The binder, an antibody Fv, covers a surface of large ribosomal subunit protein uL23 from Acidobacteriota where hydrophobic helical residues lie beside strands bearing basic, polar and aromatic side chains. Neighbouring loops and the acidic C-terminus complete the site. Nothing here has been tested at the bench: structures and effects on binding alike are a model's predictions.

Target sequence: MTKIFDVIRKPLLTEKGQILREKNIQVFEVATWATKHQIKEAVELLLQSKVKAIRTVRIPSRTKRLGRFVGTSNPRKKAYVELAEGAPASE

Starting Fv: VH: QVQLVQSGAEVKKPGASVKVSCKAFGYTFTRYMIHWVRQAPGQGLEWVGWIIPRNGVVNYAQKFQGRVTMTRDTSISTAYMELSRLRSDDTAVYYCARAAPFQLGFDIWGQGTMVTVSS VL: DIQMTQSPSSVSASVGDRVTIACRASESDNIDVNWYQQRPGKAPQLLIYANSILHSGVPSRFSGSGSGTDFTLTINSLQPEDFATYYCQQLLFTGSTFGGGTKLEIK

Co-folded model of the target and the binder:
């Protein structure tokens, strides 16, 4: 039931991420359970580019308010993906 | 000019199938995802699914699982959406749209294909 | 699935007004929101992606903001060509949902 695209949730498009893209590093939010091998496979399918290196960072839960309830945000994981060749430019 | 050009309007009876085409011009077809979105008359937008043209990997909205098939022919830069076992509430305009390599938003849309399902 | 609730469903405003359209996500799962304009009889067109980034060729009077569950599209100094329906969208590789739309009528 786990599809490869359950691994990659979305690209992260912050100003810092733009600087990393100029260095062939793409940043994604990924599933917290995702291994580096799963991330590599998913990104290579998505971008059709070879992955040179992957770094992951966990983002811990935060407290947040939802109406009268106080809860915690879901923990997240970032993947910093260095491509062997630059990501395809938008045409 | 970058554009997506869809096949013409279709009129179908309940229980039939329809296959809508979406031909890409002016860009490298295999570098972008293709999404399909429909809009019933007077209603909002509803996501149907996506396909990655280079490898044919698909993902369908749960509502359409089992009835929709998305394919492509990269030699003619064309994506297809087939919807089977049609019913009257499938009457809608069906759009194809491309998404940038990082799925940032649908920056180019086809003109839409009206599919009318009636007895 | 993440549901997107748009408000208001319609708004009537004069040329030169500032209009704000709201979109609320059912979950605060660090989503990003895109905004589309659809003129009658036409395909939608992308205005804003990643909450606040203006798509190429879109006038600077359009802006987007928001985080968590609450997102907004703002049109500064409304122009006659802005008569259209506006949709928000959440988009993940696992799937996408659109808001119900906001019809903007120019007085």
């Amino acid at each position: 039931m786990t599809k490869i695209f359950d691994v990659i949730r979305k690209p992260l498009l912050t100003e810092k991420g733009q600087i990393l893209r100029e260095k062939n590093i793409q940043v994604f939010e990924v599933a917290t359970w995702a291994t580096k091998h799963q991330i590599k496979e998913a990104v290579e399918l998505l971008l059709q580019s070879k992955v040179k290196a992957i770094r992951t960072v966990r983002i811990p839960s935060r407290t947040k308010r939802l109406g009268r309830f106080v809860g915690t945000s879901n923990p997240r994981k970032k993947a910093y993906v260095e491509l062997a060749e630059g990501a395809p430019a938008s045409e | 000019q970058v554009q997506l050009v869809q096949s013409g309007a279709e009129v179908k009876k309940p229980g039939a199938s329809v296959k809508v085409s979406c031909k890409a011009f002016g860009y490298t077809f295999t570098r972008y995802m293709i999404h399909w979105v429909r809009q019933a008359p007077g209603q909002g937008l509803e996501w149907v699914g996506w396909i990655i043209p280079r490898n044919g990997v698909v993902n369908y909205a749960q509502k359409f699982q089992g009835r929709v098939t998305m394919t492509r022919d990269t030699s003619i830069s064309t994506a297809y959406m087939e919807l089977s076992r049609l019913r009257s509430d499938d009457t809608a305009v069906y759009y194809c749209a491309r998404a940038a390599p990082f799925q940032l938003g649908f920056d180019i849309w086809g003109q839409g294909t009206m599919v009318t399902v009636s007895s | 699935d993440i549901q997107m609730t748009q408000s208001p469903s319609s708004v009537s405003a004069s040329v030169g007004d500032r209009v704000t359209i709201a979109c609320r996500a059912s979950e605060s799962d660090n989503i990003d929101v895109n905004w589309y304009q659809q003129r009658p009889g036409k395909a939608p067109q992308l205005l804003i992606y990643a909450n606040s980034i203006l798509h190429s060729g879109v006038p600077s009077r359009f802006s987007g903001s928001g985080s968590g569950t609450d997102f907004t599209l703002t049109i500064n100094s409304l122009q006659p060509e802005d008569f259209a329906t506006y949709y928000c969208q959440q988009l993940l590789f696992t799937g996408s949902t659109f808001g119900g739309g906001t019809k903007l009528e120019i007085k």

Binder residues carry the prefix H: or L: for the heavy or light chain, and target residues have no prefix. Numbering is sequential along each chain. Each design is made from, and compared with, the best variant so far, called the reference.

Design 1 carries L:L92W/L:F93W in CDR-L3. L:L92 lies against R9 and K10, while L:F93 contacts I8 through P11 and L46 and forms a backbone-to-backbone hydrogen bond with R9. The pair is predicted to be deleterious. The pose shifts: L:W92 takes over the I8 to P11 stretch, L:W93 moves to F5 and L46, and L:N30 loses its contacts with K10 and R76. Two adjacent indoles may be too bulky for the original arrangement.

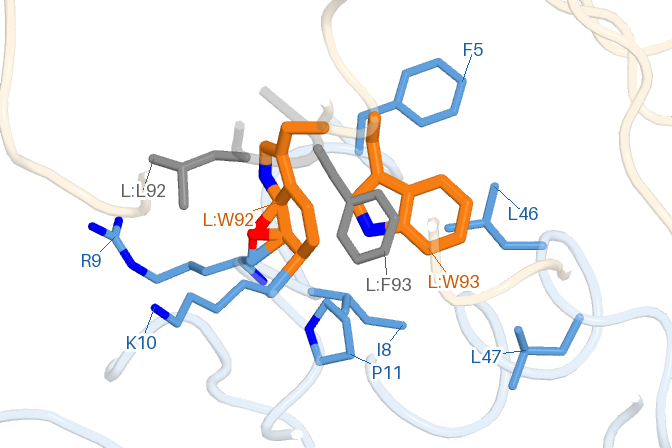
L:L92W/L:F93W near F5, I8 to P11 and L46, with old side chains gray, new ones orange and target residues blue. Throughout, dashed lines are the polar contacts of just the one model drawn; the discussion ignores those that don't recur across predictions.

Design 2 introduces H:R31V in CDR-H1, where the arginine contacts P88, hydrogen-bonds to the A89 backbone and forms a salt bridge with E91. The replacement is predicted to be neutral. Valine retains only the P88 contact, suggesting that these polar interactions with the target's tail bring little net gain.

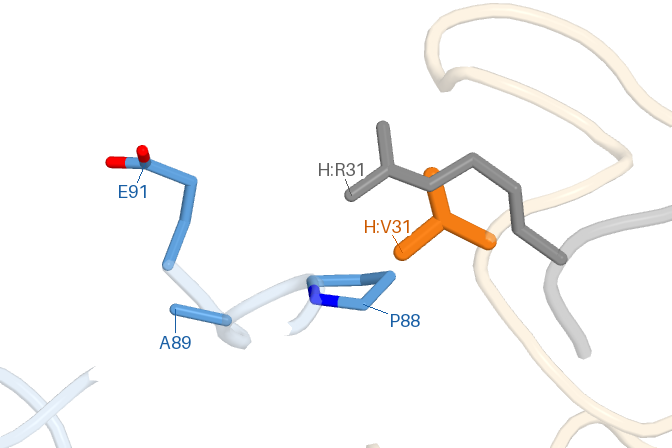
H:R31V beside P88, A89 and E91.

In design 3, L:T94S removes a methyl group from a CDR-L3 residue that only grazes F5 and D6. This variant is superior by the score and becomes the reference. Serine is just as marginal a contact; elsewhere, H:N55 gains contact with Q48 and H:Y32 loses a hydrogen bond to the E91 backbone. The contacts do not explain the improvement.

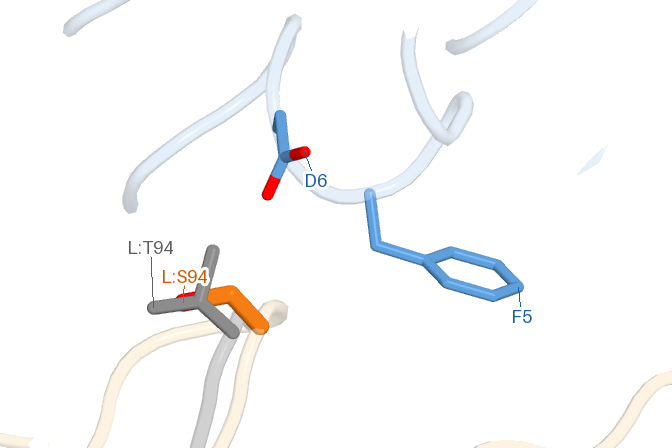
L:T94S with F5 and D6.

Design 4 combines H:Y32G/L:S28A. The CDR-H1 tyrosine rests against E91 and hydrogen-bonds to it, and the CDR-L1 serine bonds to N74 through its own backbone. By the score, the design is level with the reference, which is retained. H:G32 has no stable contact, while L:A28 keeps the backbone bond, an interaction that needs no hydroxyl. Contact with E91 again appears dispensable.

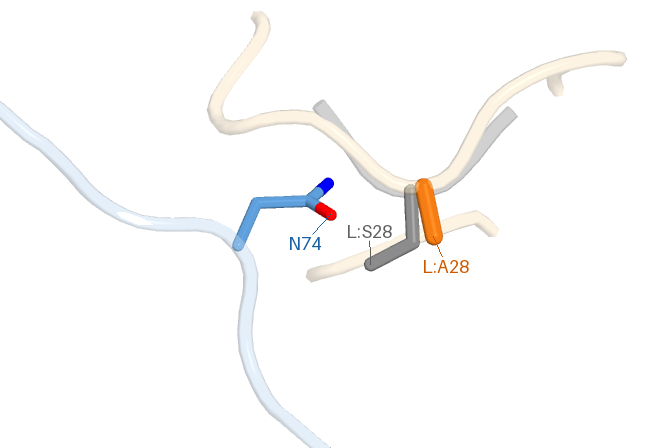
L:S28A next to N74.

Design 5 makes H:V57M/L:I31Y, replacing a CDR-H2 valine that touches F5 and L45 and a CDR-L1 isoleucine that skims K10. The predicted effect is neutral. Methionine meets I4 and L45, and tyrosine stays at the fringe of K10. CDR-H1 gains contacts with E91 as H:F102 loses F28, so the changes may amount to an even exchange.

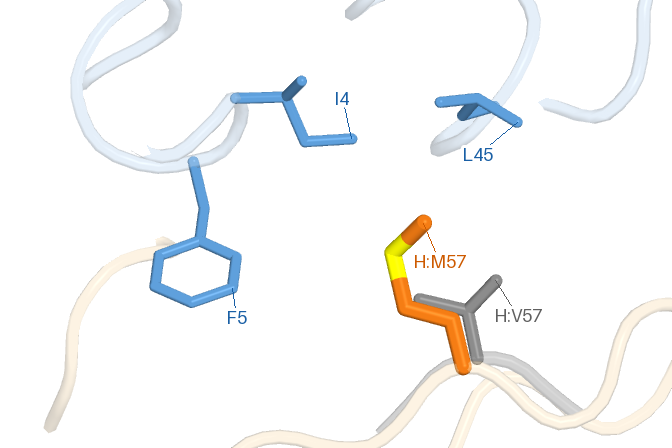
H:V57M among I4, F5 and L45.

Design 6 places H:P101L in CDR-H3, where the proline sits against L47. The score is essentially unchanged. Leucine contacts the same residue, so a larger aliphatic side chain seems to offer nothing beyond what the proline ring supplies.

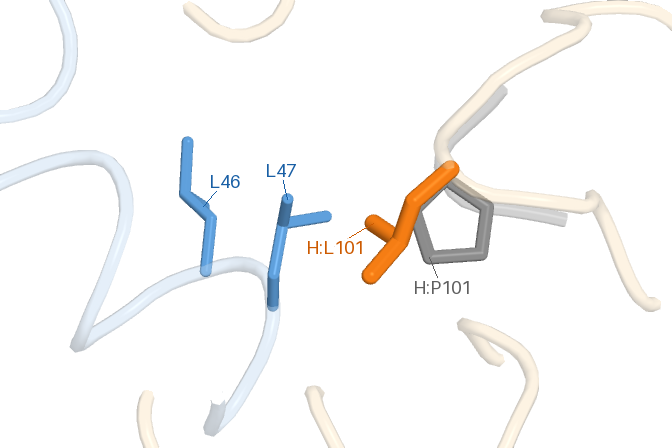
H:P101L beside L46 and L47.

In design 7, H:Y32I/L:N30W replaces the tyrosine at E91 and a CDR-L1 asparagine that touches R76 and bonds through its backbone to K10. Together they are predicted to be neutral. H:I32 makes no lasting contact, whereas L:W30 preserves the backbone bond and lies along E29 and R76. There appears to be room for a large side chain here, without evident reward.

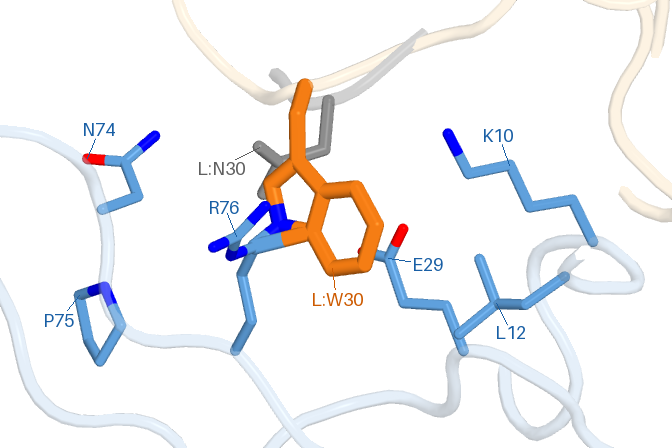
L:N30W with K10, E29, N74 and R76.

Design 8 introduces H:F102T in CDR-H3, where the phenyl ring contacts Q26, F28, L47 and P88. The replacement is predicted to be beneficial and joins L:T94S in the reference. Threonine touches only Q26, but H:Q103 now reaches L13, L:N30 hydrogen-bonds to E29 and H:Y32 regains its bond to the E91 backbone, while H:V57 loses L45. A small polar residue may suit the amide of Q26 and let neighbouring loops settle more favorably, despite making fewer contacts itself.

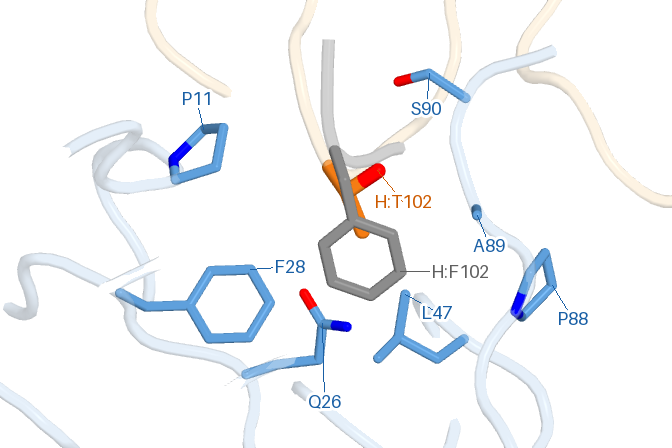
H:F102T near Q26, F28, L47 and P88.

Design 9 carries H:V58I, at a CDR-H2 position with no persistent target contact. It is equivalent to the reference by the score. Isoleucine merely brushes F5, probably too lightly for the added carbon to matter.

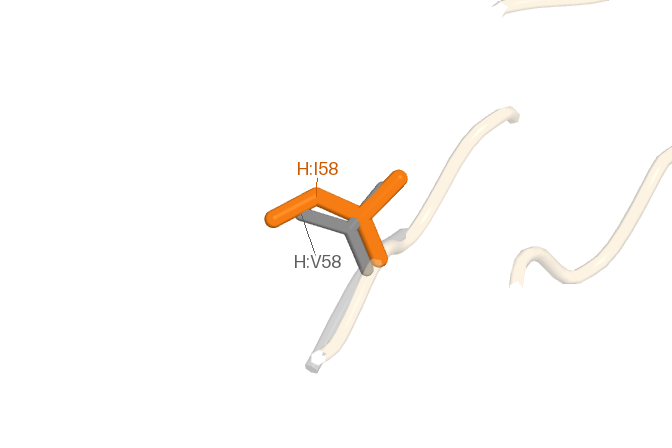
H:V58I, with no target residue near enough to be drawn.

Design 10 alters the adjacent valine, which lies against F5, with H:V57R. The prediction is neutral. Arginine gives up that contact and only skirts I4 and L45. Taken with the methionine variant, this suggests a tolerant position at the edge of the hydrophobic patch.

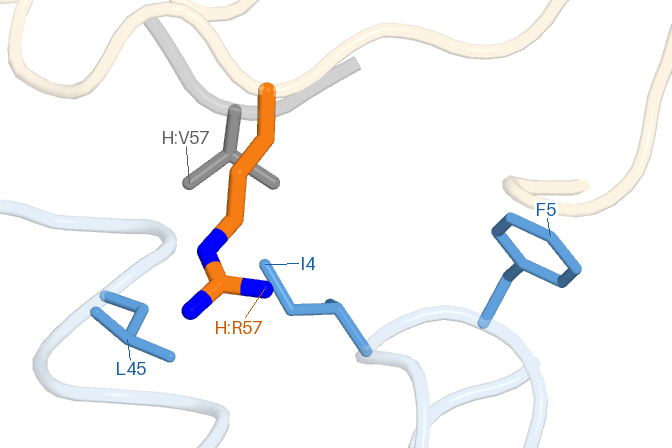
H:V57R with I4, F5 and L45.

Design 11 pairs H:P101I/L:L92D. In the reference, the proline contacts L46 and L47, and the leucine contacts R9 and K10. This design is inferior by the score. H:I101 keeps both partners, but L:D92 scarcely reaches either basic residue, and L:D29 loses a backbone hydrogen bond to R9. Although neither replacement is isolated, the light-chain change is the likelier cause: leucine probably covers the aliphatic stems of R9 and K10, which a short carboxylate cannot do despite its complementary charge.

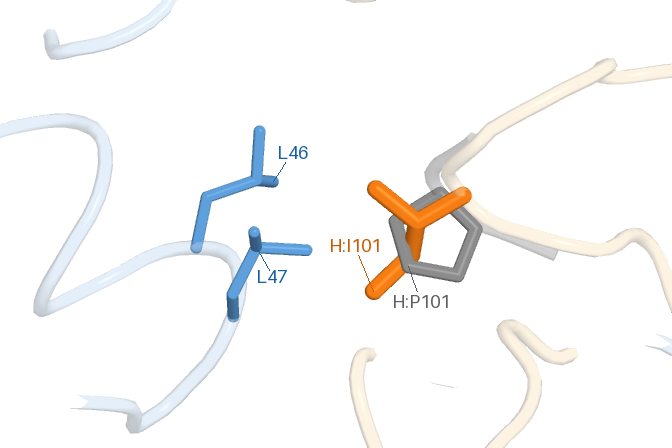
H:P101I beside L46 and L47.

In design 12, L:I53V shortens a CDR-L2 side chain that touches L13. The change is predicted to be neutral. Both this position and H:Q103 lose contact with L13, which implies that neither contact contributes much.

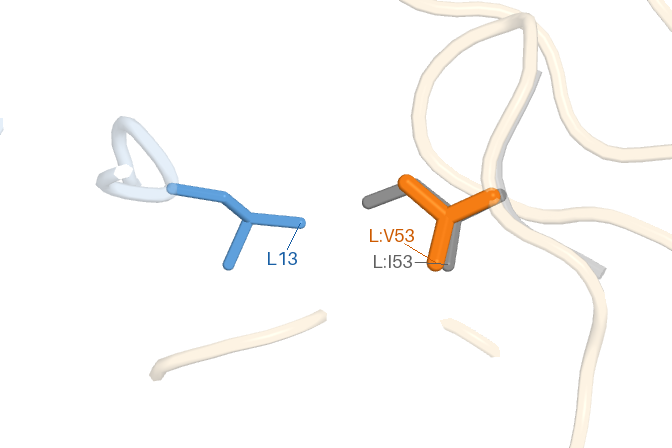
L:I53V and L13.

Design 13 makes L:S28Q in CDR-L1, where the serine is now only in glancing contact with N74. The score again shows no real difference. Glutamine bonds to N74 through its backbone, as serine and alanine do in earlier variants, so side-chain identity seems unimportant here.

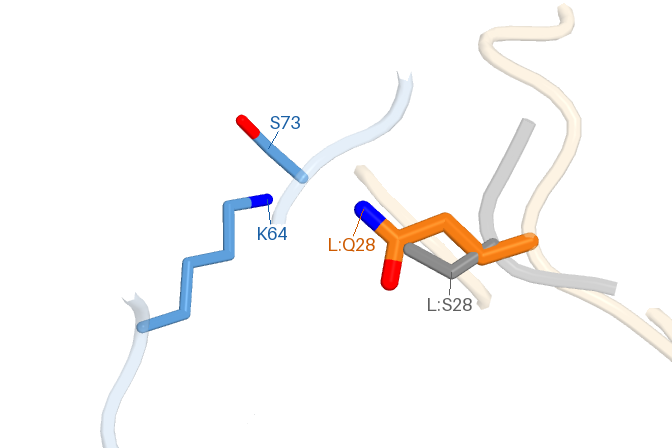
L:S28Q with K64 and S73.

Design 14 applies L:L92I to the CDR-L3 leucine lying against R9 and K10. It ranks alongside the reference, which stays in place. Isoleucine maintains both contacts, consistent with a preference for a medium-sized aliphatic residue regardless of its branching.

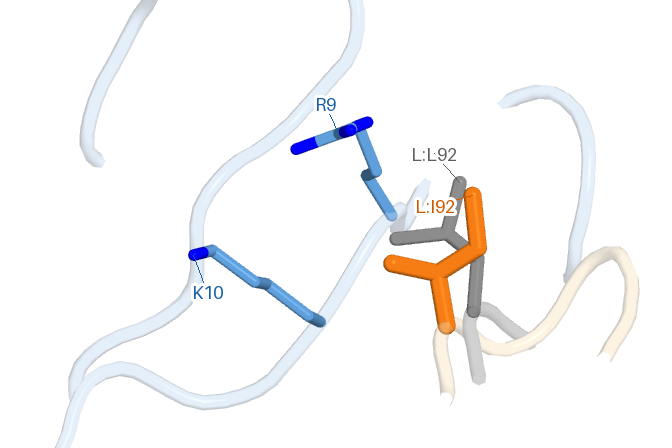
L:L92I beside R9 and K10.

Design 15 carries H:T102I/L:D32S. The threonine touches Q26, and the CDR-L1 aspartate lies against K10 in a salt bridge. The combination is predicted to be deleterious. H:I102 contacts L47 as well as Q26, L:S32 hardly reaches K10, and H:Y32 loses its bond to the E91 backbone. Loss of the salt bridge is a plausible cause, but so is the return of a hydrophobic residue at H:102, and the two cannot be separated.

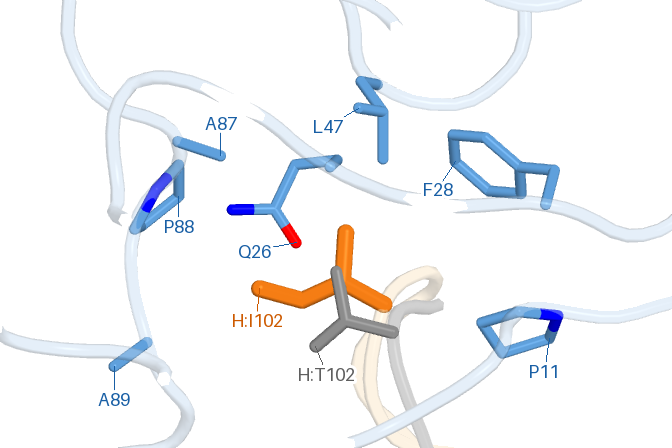
H:T102I near Q26, F28, L47 and P88.

Design 16 introduces H:R54G/L:N30D. The CDR-H2 arginine rests on Q48; the asparagine contacts R76, hydrogen-bonds to E29 and bonds through its backbone to K10. The design is superior by the score, and both replacements enter the reference. H:G54 all but leaves Q48, while L:D30 makes backbone hydrogen bonds to both R9 and K10 and lies against E29 and R76. The surrounding basic residues may favor a carboxylate enough to offset the nearby like charge of E29. Removing an arginine could also help against this basic surface, so neither replacement can take the credit alone.

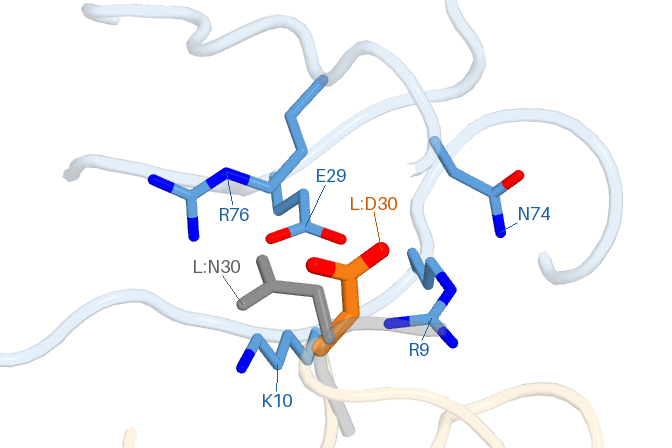
L:N30D among R9, K10, E29, N74 and R76.

In design 17, H:G54R/H:N59Q restores arginine in place of the glycine near Q48 and lengthens a CDR-H2 asparagine that contacts F5. The result is inferior to the reference by the score. H:R54 regains Q48, but H:Q59 and L:S94 lose F5, which H:I52 now touches, and L:D30 loses its backbone bond to R9. This fits a cost for arginine at H:54, disturbed packing around F5, or both.

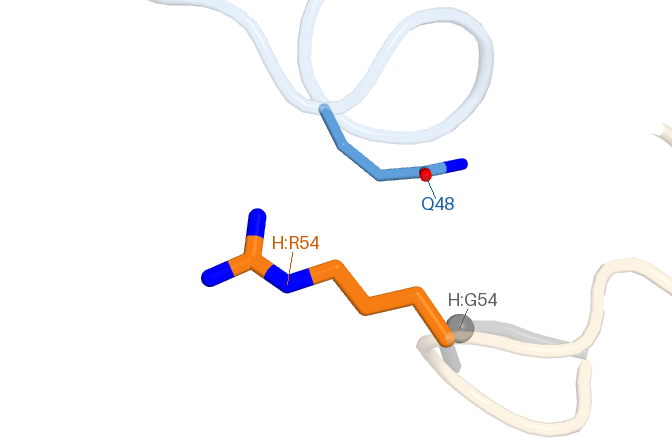
H:G54R next to Q48.

Design 18 combines H:Q103I/L:S28Q, replacing a CDR-H3 glutamine that contacts L13 and a serine with no stable partner in the current reference. The pair is predicted to be neutral and is not retained. H:I103 still meets L13 and L:Q28 remains unengaged, while H:T102 gains L47 and L:S94 loses F5. Greater hydrophobicity beside L13 seems to bring no advantage.

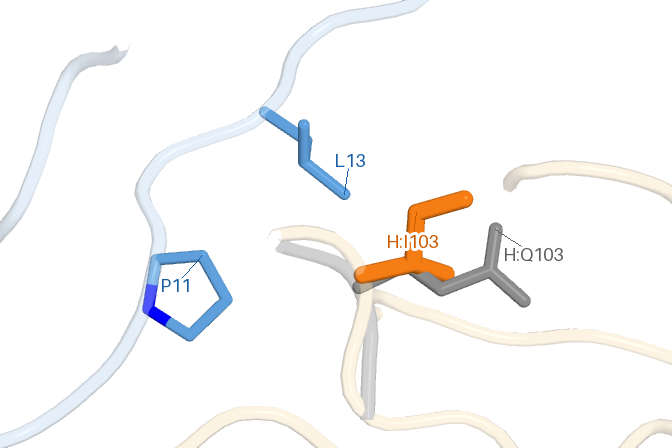
H:Q103I with P11 and L13.

The best variant overall is design 16, which carries H:R54G/H:F102T/L:N30D/L:T94S. It is far superior to the starting Fv by the score, and its interface is predicted with confidence.

Final Fv: VH: QVQLVQSGAEVKKPGASVKVSCKAFGYTFTRYMIHWVRQAPGQGLEWVGWIIPGNGVVNYAQKFQGRVTMTRDTSISTAYMELSRLRSDDTAVYYCARAAPTQLGFDIWGQGTMVTVSS VL: DIQMTQSPSSVSASVGDRVTIACRASESDDIDVNWYQQRPGKAPQLLIYANSILHSGVPSRFSGSGSGTDFTLTINSLQPEDFATYYCQQLLFSGSTFGGGTKLEIK

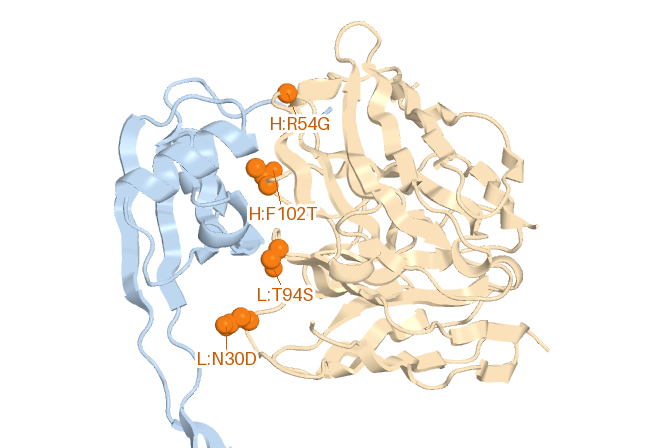
The final complex, with the target pale blue, the binder pale orange and the side chains that differ from the start shown as orange spheres.

The predictions favor a binder whose light chain holds the I8 to P11 segment. L:F93 pairs with the R9 backbone and extends to F5, F28 and L46, leucine or isoleucine at L:92 covers R9 and K10, and L:D32 forms a salt bridge with K10. Aspartate at L:30, near R76, is favored in combination with glycine at H:54. Small hydroxyl-bearing residues are preferred at two other sites, each on the evidence of a single replacement: threonine at H:102 beside Q26, and serine at L:94 beside F5. The heavy chain covers the helical patch, with H:W50 and H:N59 on F5, H:I52 on L46 and H:P101 on L46 and L47.

Contacts with E91, N74 and L13 tolerate the changes tried, as do H:57 and H:58, and offer little predicted gain. The predictions disfavor paired tryptophans at L:92 and L:93, and phenylalanine at H:102. With less certainty, since each comes with a second replacement, they also argue against aspartate at L:92, loss of the L:32 carboxylate, and arginine at H:54 together with glutamine at H:59.